# Interface mutations in a nanobody against a Chloroflexus ATPase domain

The target was a histidine kinase/HSP90-like ATPase domain-containing protein from Chloroflexus, or possibly one domain of it: MKHIQTQKITVSNDADLILLRQILRQSTRTMGFSPAKQARITAAISEVLRACIAHFCTNDVSIHCEDNNHTHALVIECDTDGETYHRVANQPSVQTAYQLIDDVKVKSSPFGYHIEFRIGVA

The starting nanobody (VHH) was: QLQLVESGGGLVQAGGSLRLSCTASGSTSKMGWFRQGPGKEREFVAVISVSNGNTLYVDSVKGRFTISRDNAKNTLYLQMNSLKSEDTAVYYCAAKGADYNFGNVYWGKGTRVTVSS

Structure prediction before any mutation:
């Protein structure tokens, strides 16, 4: 089983987004995702966060793997501000990004929204 | 476990100013203010990210309210200027812990602000 260590990053500007893309490419490569899927995951997650920072929000992001019996998945969790989510969620590029990911769960919280992306290696 | 203590509420005339304070007992990643007016749901007012100082406000308070934080005192402030009767509410301090546990939001007990005409 190919593992990654949990990575935690705050994304609030373009420099942070560049670092996020690097972490995502390295994590997906290490876990054995296909090159096409590596690019797809990186682009999708990056677009959601890019849209959020365009509205000056700060996003706490956690990237880790889950290795259950018969399941091997990359899990990305992020916490975004509620005002930003309302402005971002209906953008066509963000909707397209959500459709590229196997499992996306969105849950409200007092400060905004918690978004969980789950992507199986296969 | 994270404790939040608000102060600074009171009675103020429309057009006046008030400053709220909230002291946190531990490390936070975001801190913010919410308010609940009579017969209304609790609403977001402002948030500040502890790591970089970025702020976000609800549209109705932009230009009138300023959120800030004193890192040394671990204290959050809300400077409220040009107060209106519709700003009358119980104001709550809220914080997220710095542990990236996204379910952990801590609340203060609130401080009452009354704006009279």

The site spanned target strands bearing K8, T10, T58 and the acidic D60, E77, D79 and D81, together with loops bearing S12, P110 and F111. Each chain is numbered sequentially, without an antibody numbering scheme, and all mutations were in the binder. Every structure and binding effect described here was predicted by computation, and none was measured.

## Round 1: L56I/A94I

L56I/A94I replaced a leucine that lay against target D81 and an alanine that touched target F111. The variant ranked lower than the starting design, which remained the running best. No reliable complex emerged. Isoleucine branches close to the backbone and may have fitted poorly at either site.

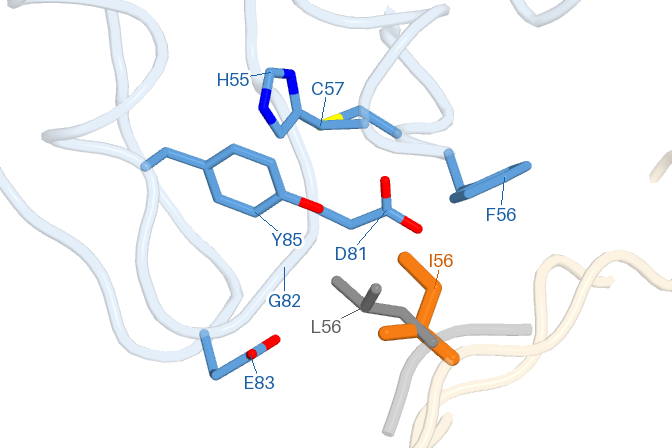
L56I near target D81, G82 and Y85, with the old side chain gray, the new one orange and target residues blue. Each close-up shows one of several predicted models, with close polar atoms joined by dashes; some don't hold up in repeat predictions, and the text doesn't count them.

## Round 2: S49M/V105T

Binder S49 rested on target T58, and binder V105 on target P110 and F111. S49M/V105T was predicted to weaken binding. Its pose was uncertain, but a long methionine or a hydroxyl beside the nonpolar loop could have been responsible.

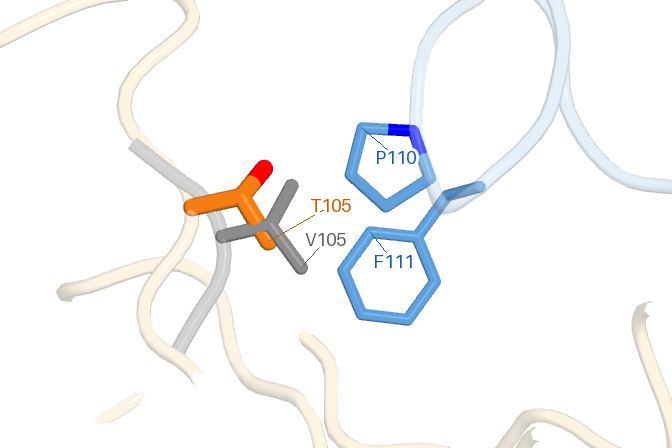
V105T beside target P110 and F111.

## Round 3: L56Y/K96R

L56Y/K96R changed the leucine on target D81 and a lysine that formed a salt bridge with target D79 and touched F111. The ranking was essentially unchanged, and the pair was not kept. Y56 met target G82, while R96 retained the salt bridge but lost the F111 contact. Conserving the charge may have made the exchange tolerable.

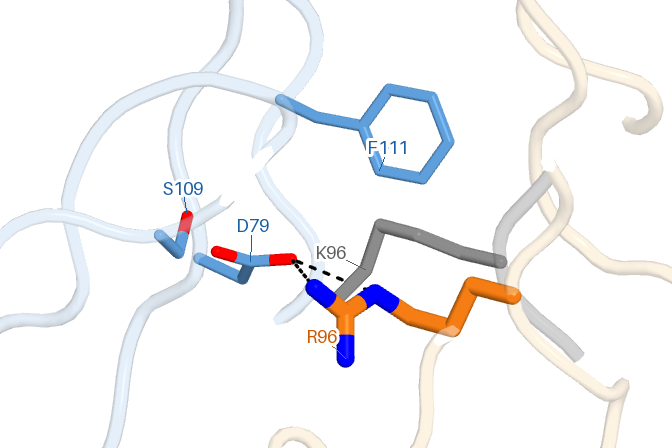
K96R with target D79, S109 and F111.

## Round 4: S49G/K96L

S49G/K96L removed the side chain on target T58 and replaced the lysine on target D79 and F111 with leucine. The calculation disfavored the pair. The binder could not be placed with confidence, so the effects of losing the serine and losing the charge could not be told apart.

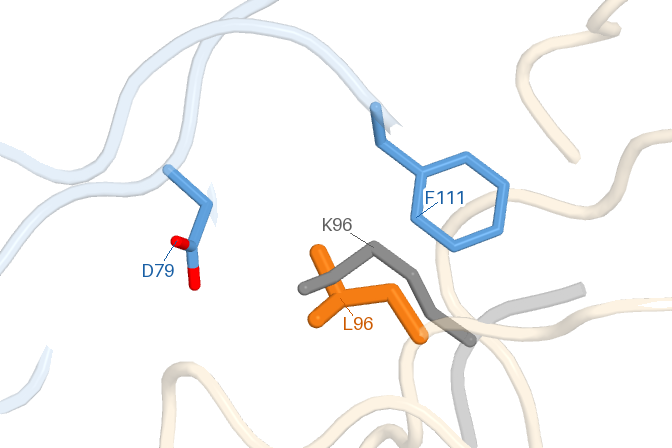
K96L with target D79 and F111.

## Round 5: S49T/A95W

S49T/A95W added a methyl group to the serine on target T58 and enlarged an alanine that only grazed target F111. The result was a predicted loss. No dependable pose was found; there may have been too little room for tryptophan.

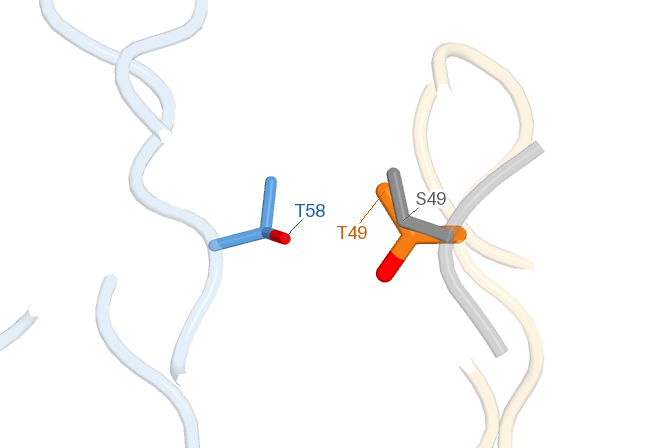
S49T beside target T58.

## Round 6: A95F/K96T

A95F/K96T altered the alanine at the edge of target F111 and the neighboring lysine, which reached target D79 and F111. This variant ranked lower than the running best. Its contacts were unresolved, although crowding at binder position 95 would fit both this round and the previous one.

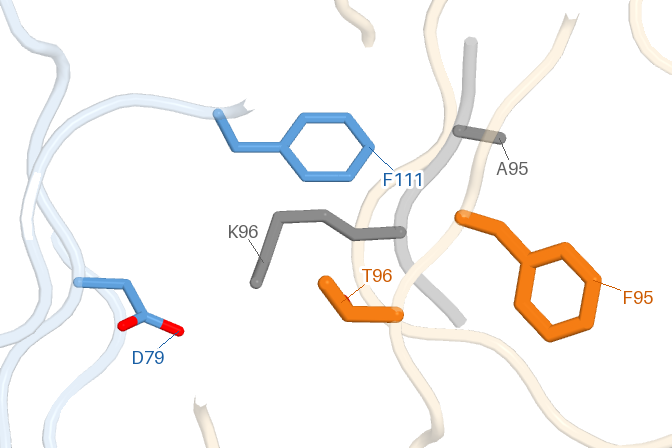
K96T and A95F near target D79 and F111.

## Round 7: A94V/F102T

Binder A94 touched target F111, while binder F102 lay across target D60, S62, E77, D79 and H114. A94V/F102T was disfavored by the calculation and gave no trustworthy pose. Threonine probably could not cover the same surface as the ring, and valine may have crowded position 94.

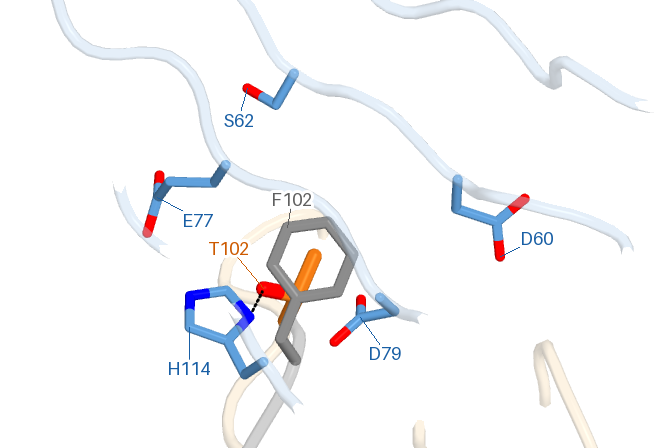
F102T among target D60, S62, E77, D79 and H114.

## Round 8: S49N/N54Y

S49N/N54Y changed two neighbors of target T58, the serine resting on it and the asparagine hydrogen-bonded to it. The variant ranked about level with the running best and was not carried forward. N49 now supplied a hydrogen bond to T58, and Y54 lay against target S12 and T58. One bond may simply have substituted for another.

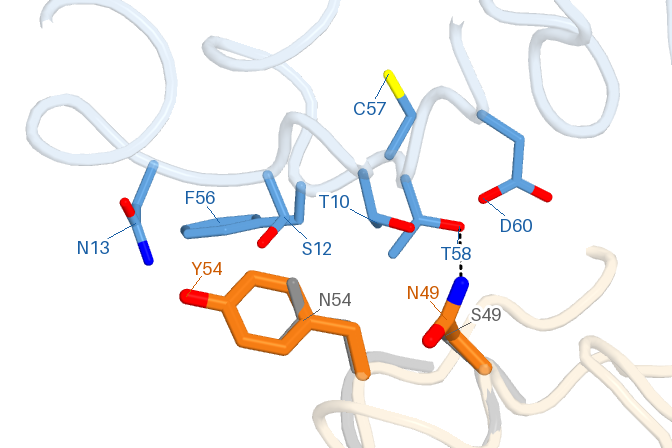
N54Y and S49N near target T10, S12, T58 and D60.

## Round 9: A94M/F102H

A94M/F102H lengthened the alanine on target F111 and put a smaller, polar ring in place of the phenylalanine spanning the acidic strands. A predicted loss followed, with no reliable binding geometry. As in round 7, either added bulk at binder position 94 or the loss of phenylalanine could account for it.

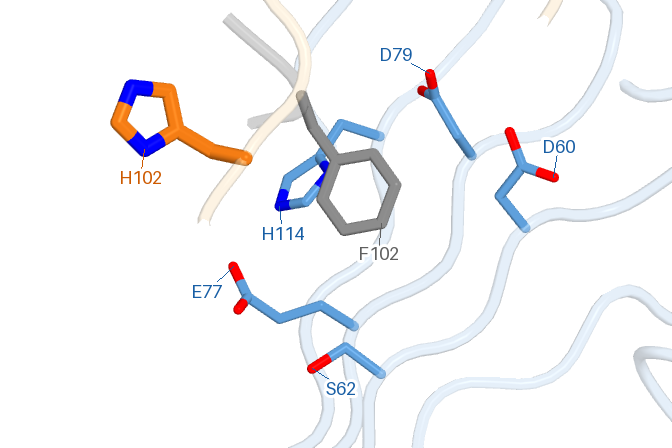
F102H laid onto the earlier design's pose, with target D60, S62, E77, D79 and H114.

## Round 10: K96T/Y100W

K96T/Y100W replaced the lysine on target D79 and F111, along with a tyrosine that touched target K8 and D60 and hydrogen-bonded to T10. The pair was predicted to strengthen binding and became the running best.

T96 stayed against target F111, and W100 lay on target K8. Binder K30 moved its salt bridge from target D81 to D79, and binder S51 gained a hydrogen bond to target T10. Binder N54 lost its bond to target T58, and binder V105 its contact with F111. K30 and S51 may have compensated by taking over the vacated partners. That K96T was accepted here also points toward A95F as the difficulty in round 6.

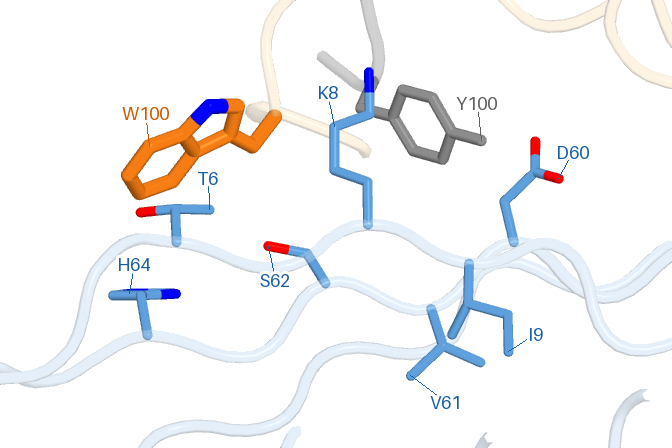
Y100W with target K8, I9, D60 and V61.

## Round 11: N52Q/A98Q

N52Q/A98Q extended an asparagine that hydrogen-bonded to target S12 and an alanine in marginal contact with target K8. The variant ranked lower than the new running best. Its placement was uncertain, but the longer amide at position 52 may have overshot S12.

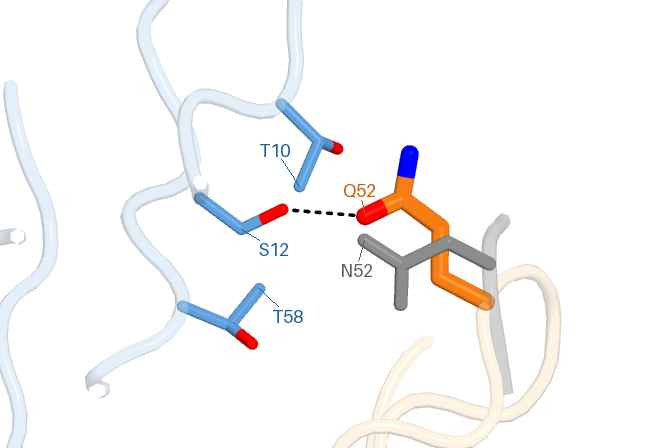
N52Q near target T10, S12 and T58.

## Round 12: G32Y/V105D

Binder G32 just reached target F111, and binder V105 rested on target P110. G32Y/V105D produced a large predicted loss and no credible complex. Tyrosine may have lacked space, and a charged aspartate would be expected to suit the nonpolar loop poorly.

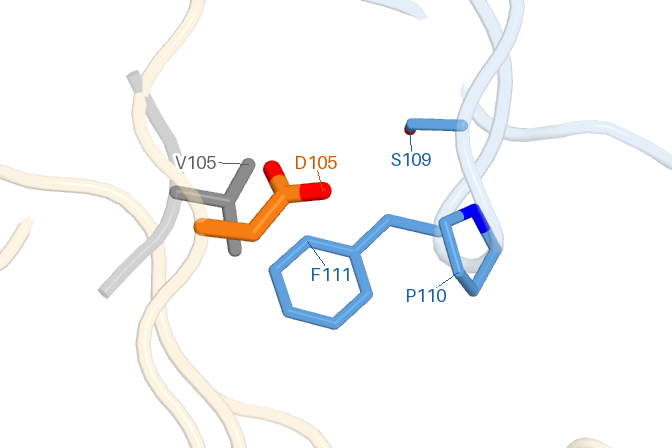
V105D beside target S109, P110 and F111.

## Round 13: S29A/S49H

S29A/S49H replaced two serines, the first skimming target D60 and the second resting on target T58. The calculation favored the pair, and both mutations joined the running best. A29 remained peripheral, whereas H49 kept the T58 contact and added a hydrogen bond to target D81. Binder N54 also regained its bond to T58. Histidine's ability to reach a carboxylate is the likelier explanation, although neither mutation was tested alone.

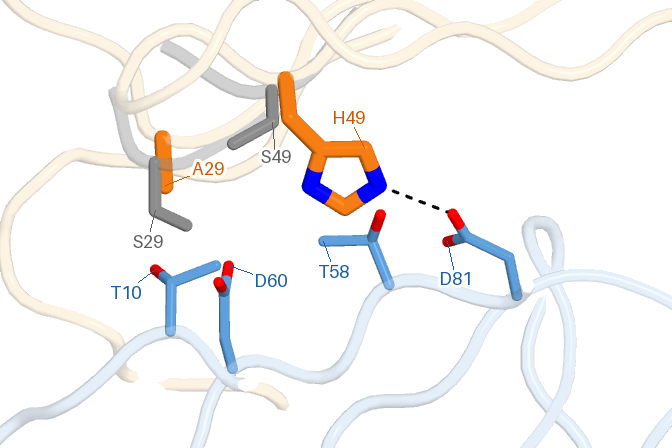
S49H and S29A with target T10, T58, D60 and D81.

## Round 14: S51L/W100R

In the running best, binder S51 hydrogen-bonded to target T10, and binder W100 now covered target K8, I9, D60 and V61. S51L/W100R gave a predicted gain and was carried forward.

L51 settled against target K8 and I9, while R100 found no consistent partner. Binder H49 gained a hydrogen bond to target D60, and binder N52 a contact with target T10. Binder D99 exchanged its backbone hydrogen bond to K8 for a salt bridge, and binder L56 drew away from target D81. Leucine may have taken over part of tryptophan's nonpolar surface, and arginine's charge may have complemented the acidic site from a distance.

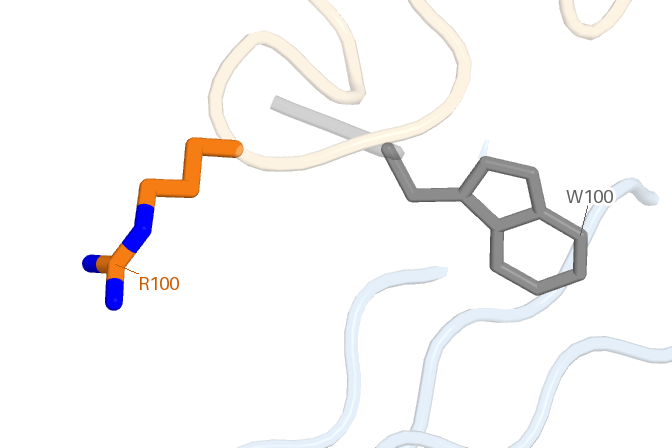
W100R with the old binder laid onto the new pose and no target residue near enough to draw.

## Round 15: K30H/A95I

K30H/A95I changed a lysine that now bridged target D79 and D81 and touched F111, plus the alanine at the edge of that ring. The variant ranked far lower and could not be positioned reliably. Histidine, being shorter and mostly uncharged, probably could not sustain both salt bridges, and bulk at position 95 again accompanied a loss.

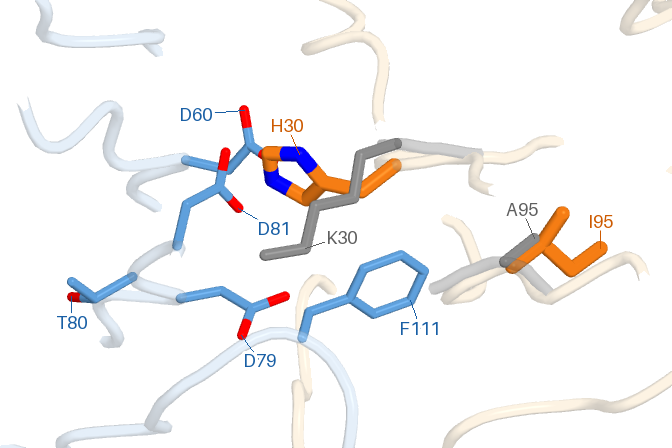
K30H and A95I laid onto the earlier design's pose, near target D79, D81 and F111.

## Round 16: L51S/F102Y

L51S/F102Y reverted the leucine on target K8 and I9 and added a hydroxyl to the ring covering target D60, V61, S62, E77, D79 and H114. The calculation strongly disfavored this pair.

S51 made no stable contact, and Y102 hydrogen-bonded to target D60 but covered only D60 and D79. Binder H49, N52 and N54 lost interactions with target D60, T10 and S12, respectively, while binder F44, V47 and L56 gained contacts around target D81 and G82. The binder appears to have shifted, with the new contacts failing to repay the lost packing.

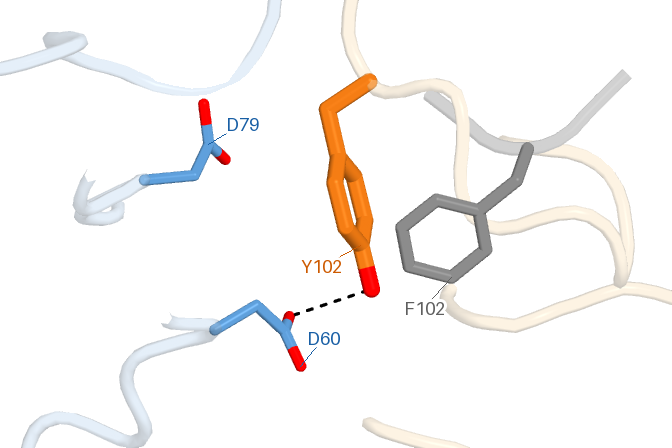
F102Y beside target D60 and D79, with the old binder laid onto the new pose.

## Round 17: A98P/D99G

A98P/D99G altered two partners of target K8, the alanine bound through a backbone hydrogen bond and the aspartate through a salt bridge. The pair was predicted to weaken binding greatly. Both new residues only brushed K8, G99 also skimmed target S62, and binder F102 lost its contact with target E77. Glycine removed the charge, and either mutation may have reshaped the loop.

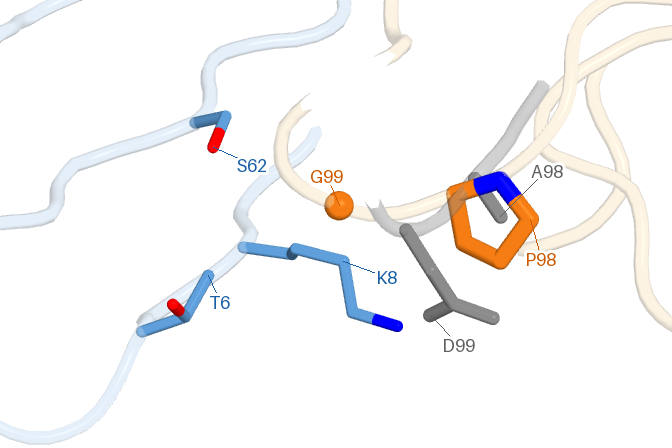
D99G and A98P near target T6, K8 and S62.

## Round 18: G32E/N52I

G32E/N52I replaced the glycine bordering target F111 and the asparagine that touched target T10 and hydrogen-bonded to S12. The predicted loss was large, and the pose was unresolved. Isoleucine's side chain cannot form that bond, while glutamate would put bulk and charge beside an aromatic ring; either could have mattered.

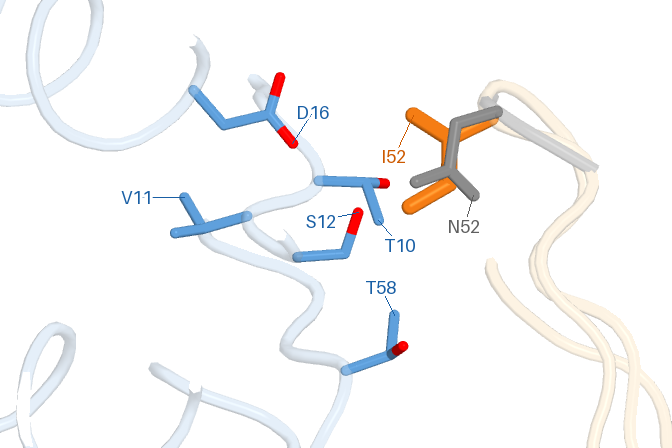
N52I laid onto the earlier design's pose, near target T10, S12 and T58.

## Round 19: K30F/L56Y

K30F/L56Y put aromatic rings in place of the lysine on target D79, D81 and F111 and a leucine that by now scarcely reached D81. The variant ranked far below the running best, with no dependable pose. L56Y had been tolerated in round 3, in a different background, so losing the lysine is the more probable cause.

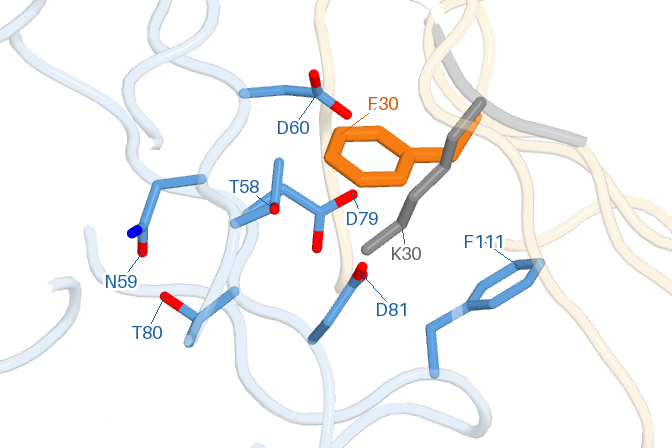
K30F laid onto the earlier design's pose, near target D60, D79, D81 and F111.

## The final design and what the target favors

The best design overall came from round 14, carried S29A/S49H/S51L/K96T/Y100R and ranked far higher than the start: QLQLVESGGGLVQAGGSLRLSCTASGSTAKMGWFRQGPGKEREFVAVIHVLNGNTLYVDSVKGRFTISRDNAKNTLYLQMNSLKSEDTAVYYCAATGADRNFGNVYWGKGTRVTVSS

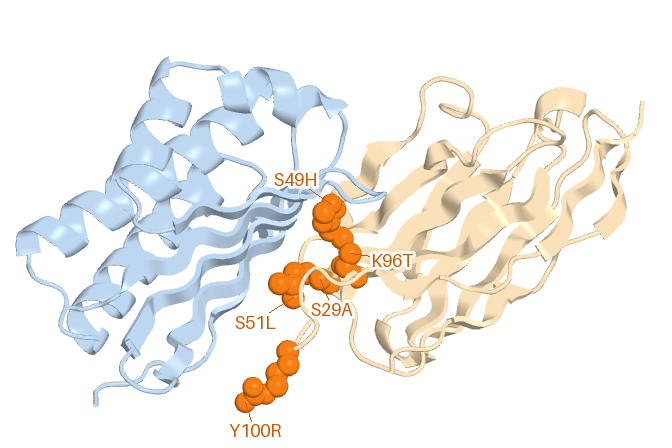
The final complex, with the target pale blue, the binder pale orange and side chains that differ from the start as orange spheres.

Mutations were always made in pairs, so preferences at single positions are inferences. Over the acidic strands, the predictions favor a long, positive side chain at binder position 30, where lysine bridged target D79 and D81. They also favor histidine at 49, hydrogen-bonded to target D60 and D81, and phenylalanine at 102, spread across the strands. Around target K8 and I9, they favor leucine at 51, a backbone hydrogen bond at 98 and aspartate at 99. The short amides of binder N52 and N54 supplied hydrogen bonds around target S12 and T58.

The target's P110–F111 loop was held by a largely nonpolar binder surface of F34, V47, A94, T96, V105 and W107. Neither a charge at 96 nor an aromatic ring at 100 was needed when other residues took over their partners.

The predictions argue against enlarging binder G32, A94 or A95, making V105 polar, or replacing K30, N52, F102 or the A98–D99 pair. Overall, they favor a binder that matches the strands' charges and keeps a close, mostly nonpolar fit around the P110–F111 loop.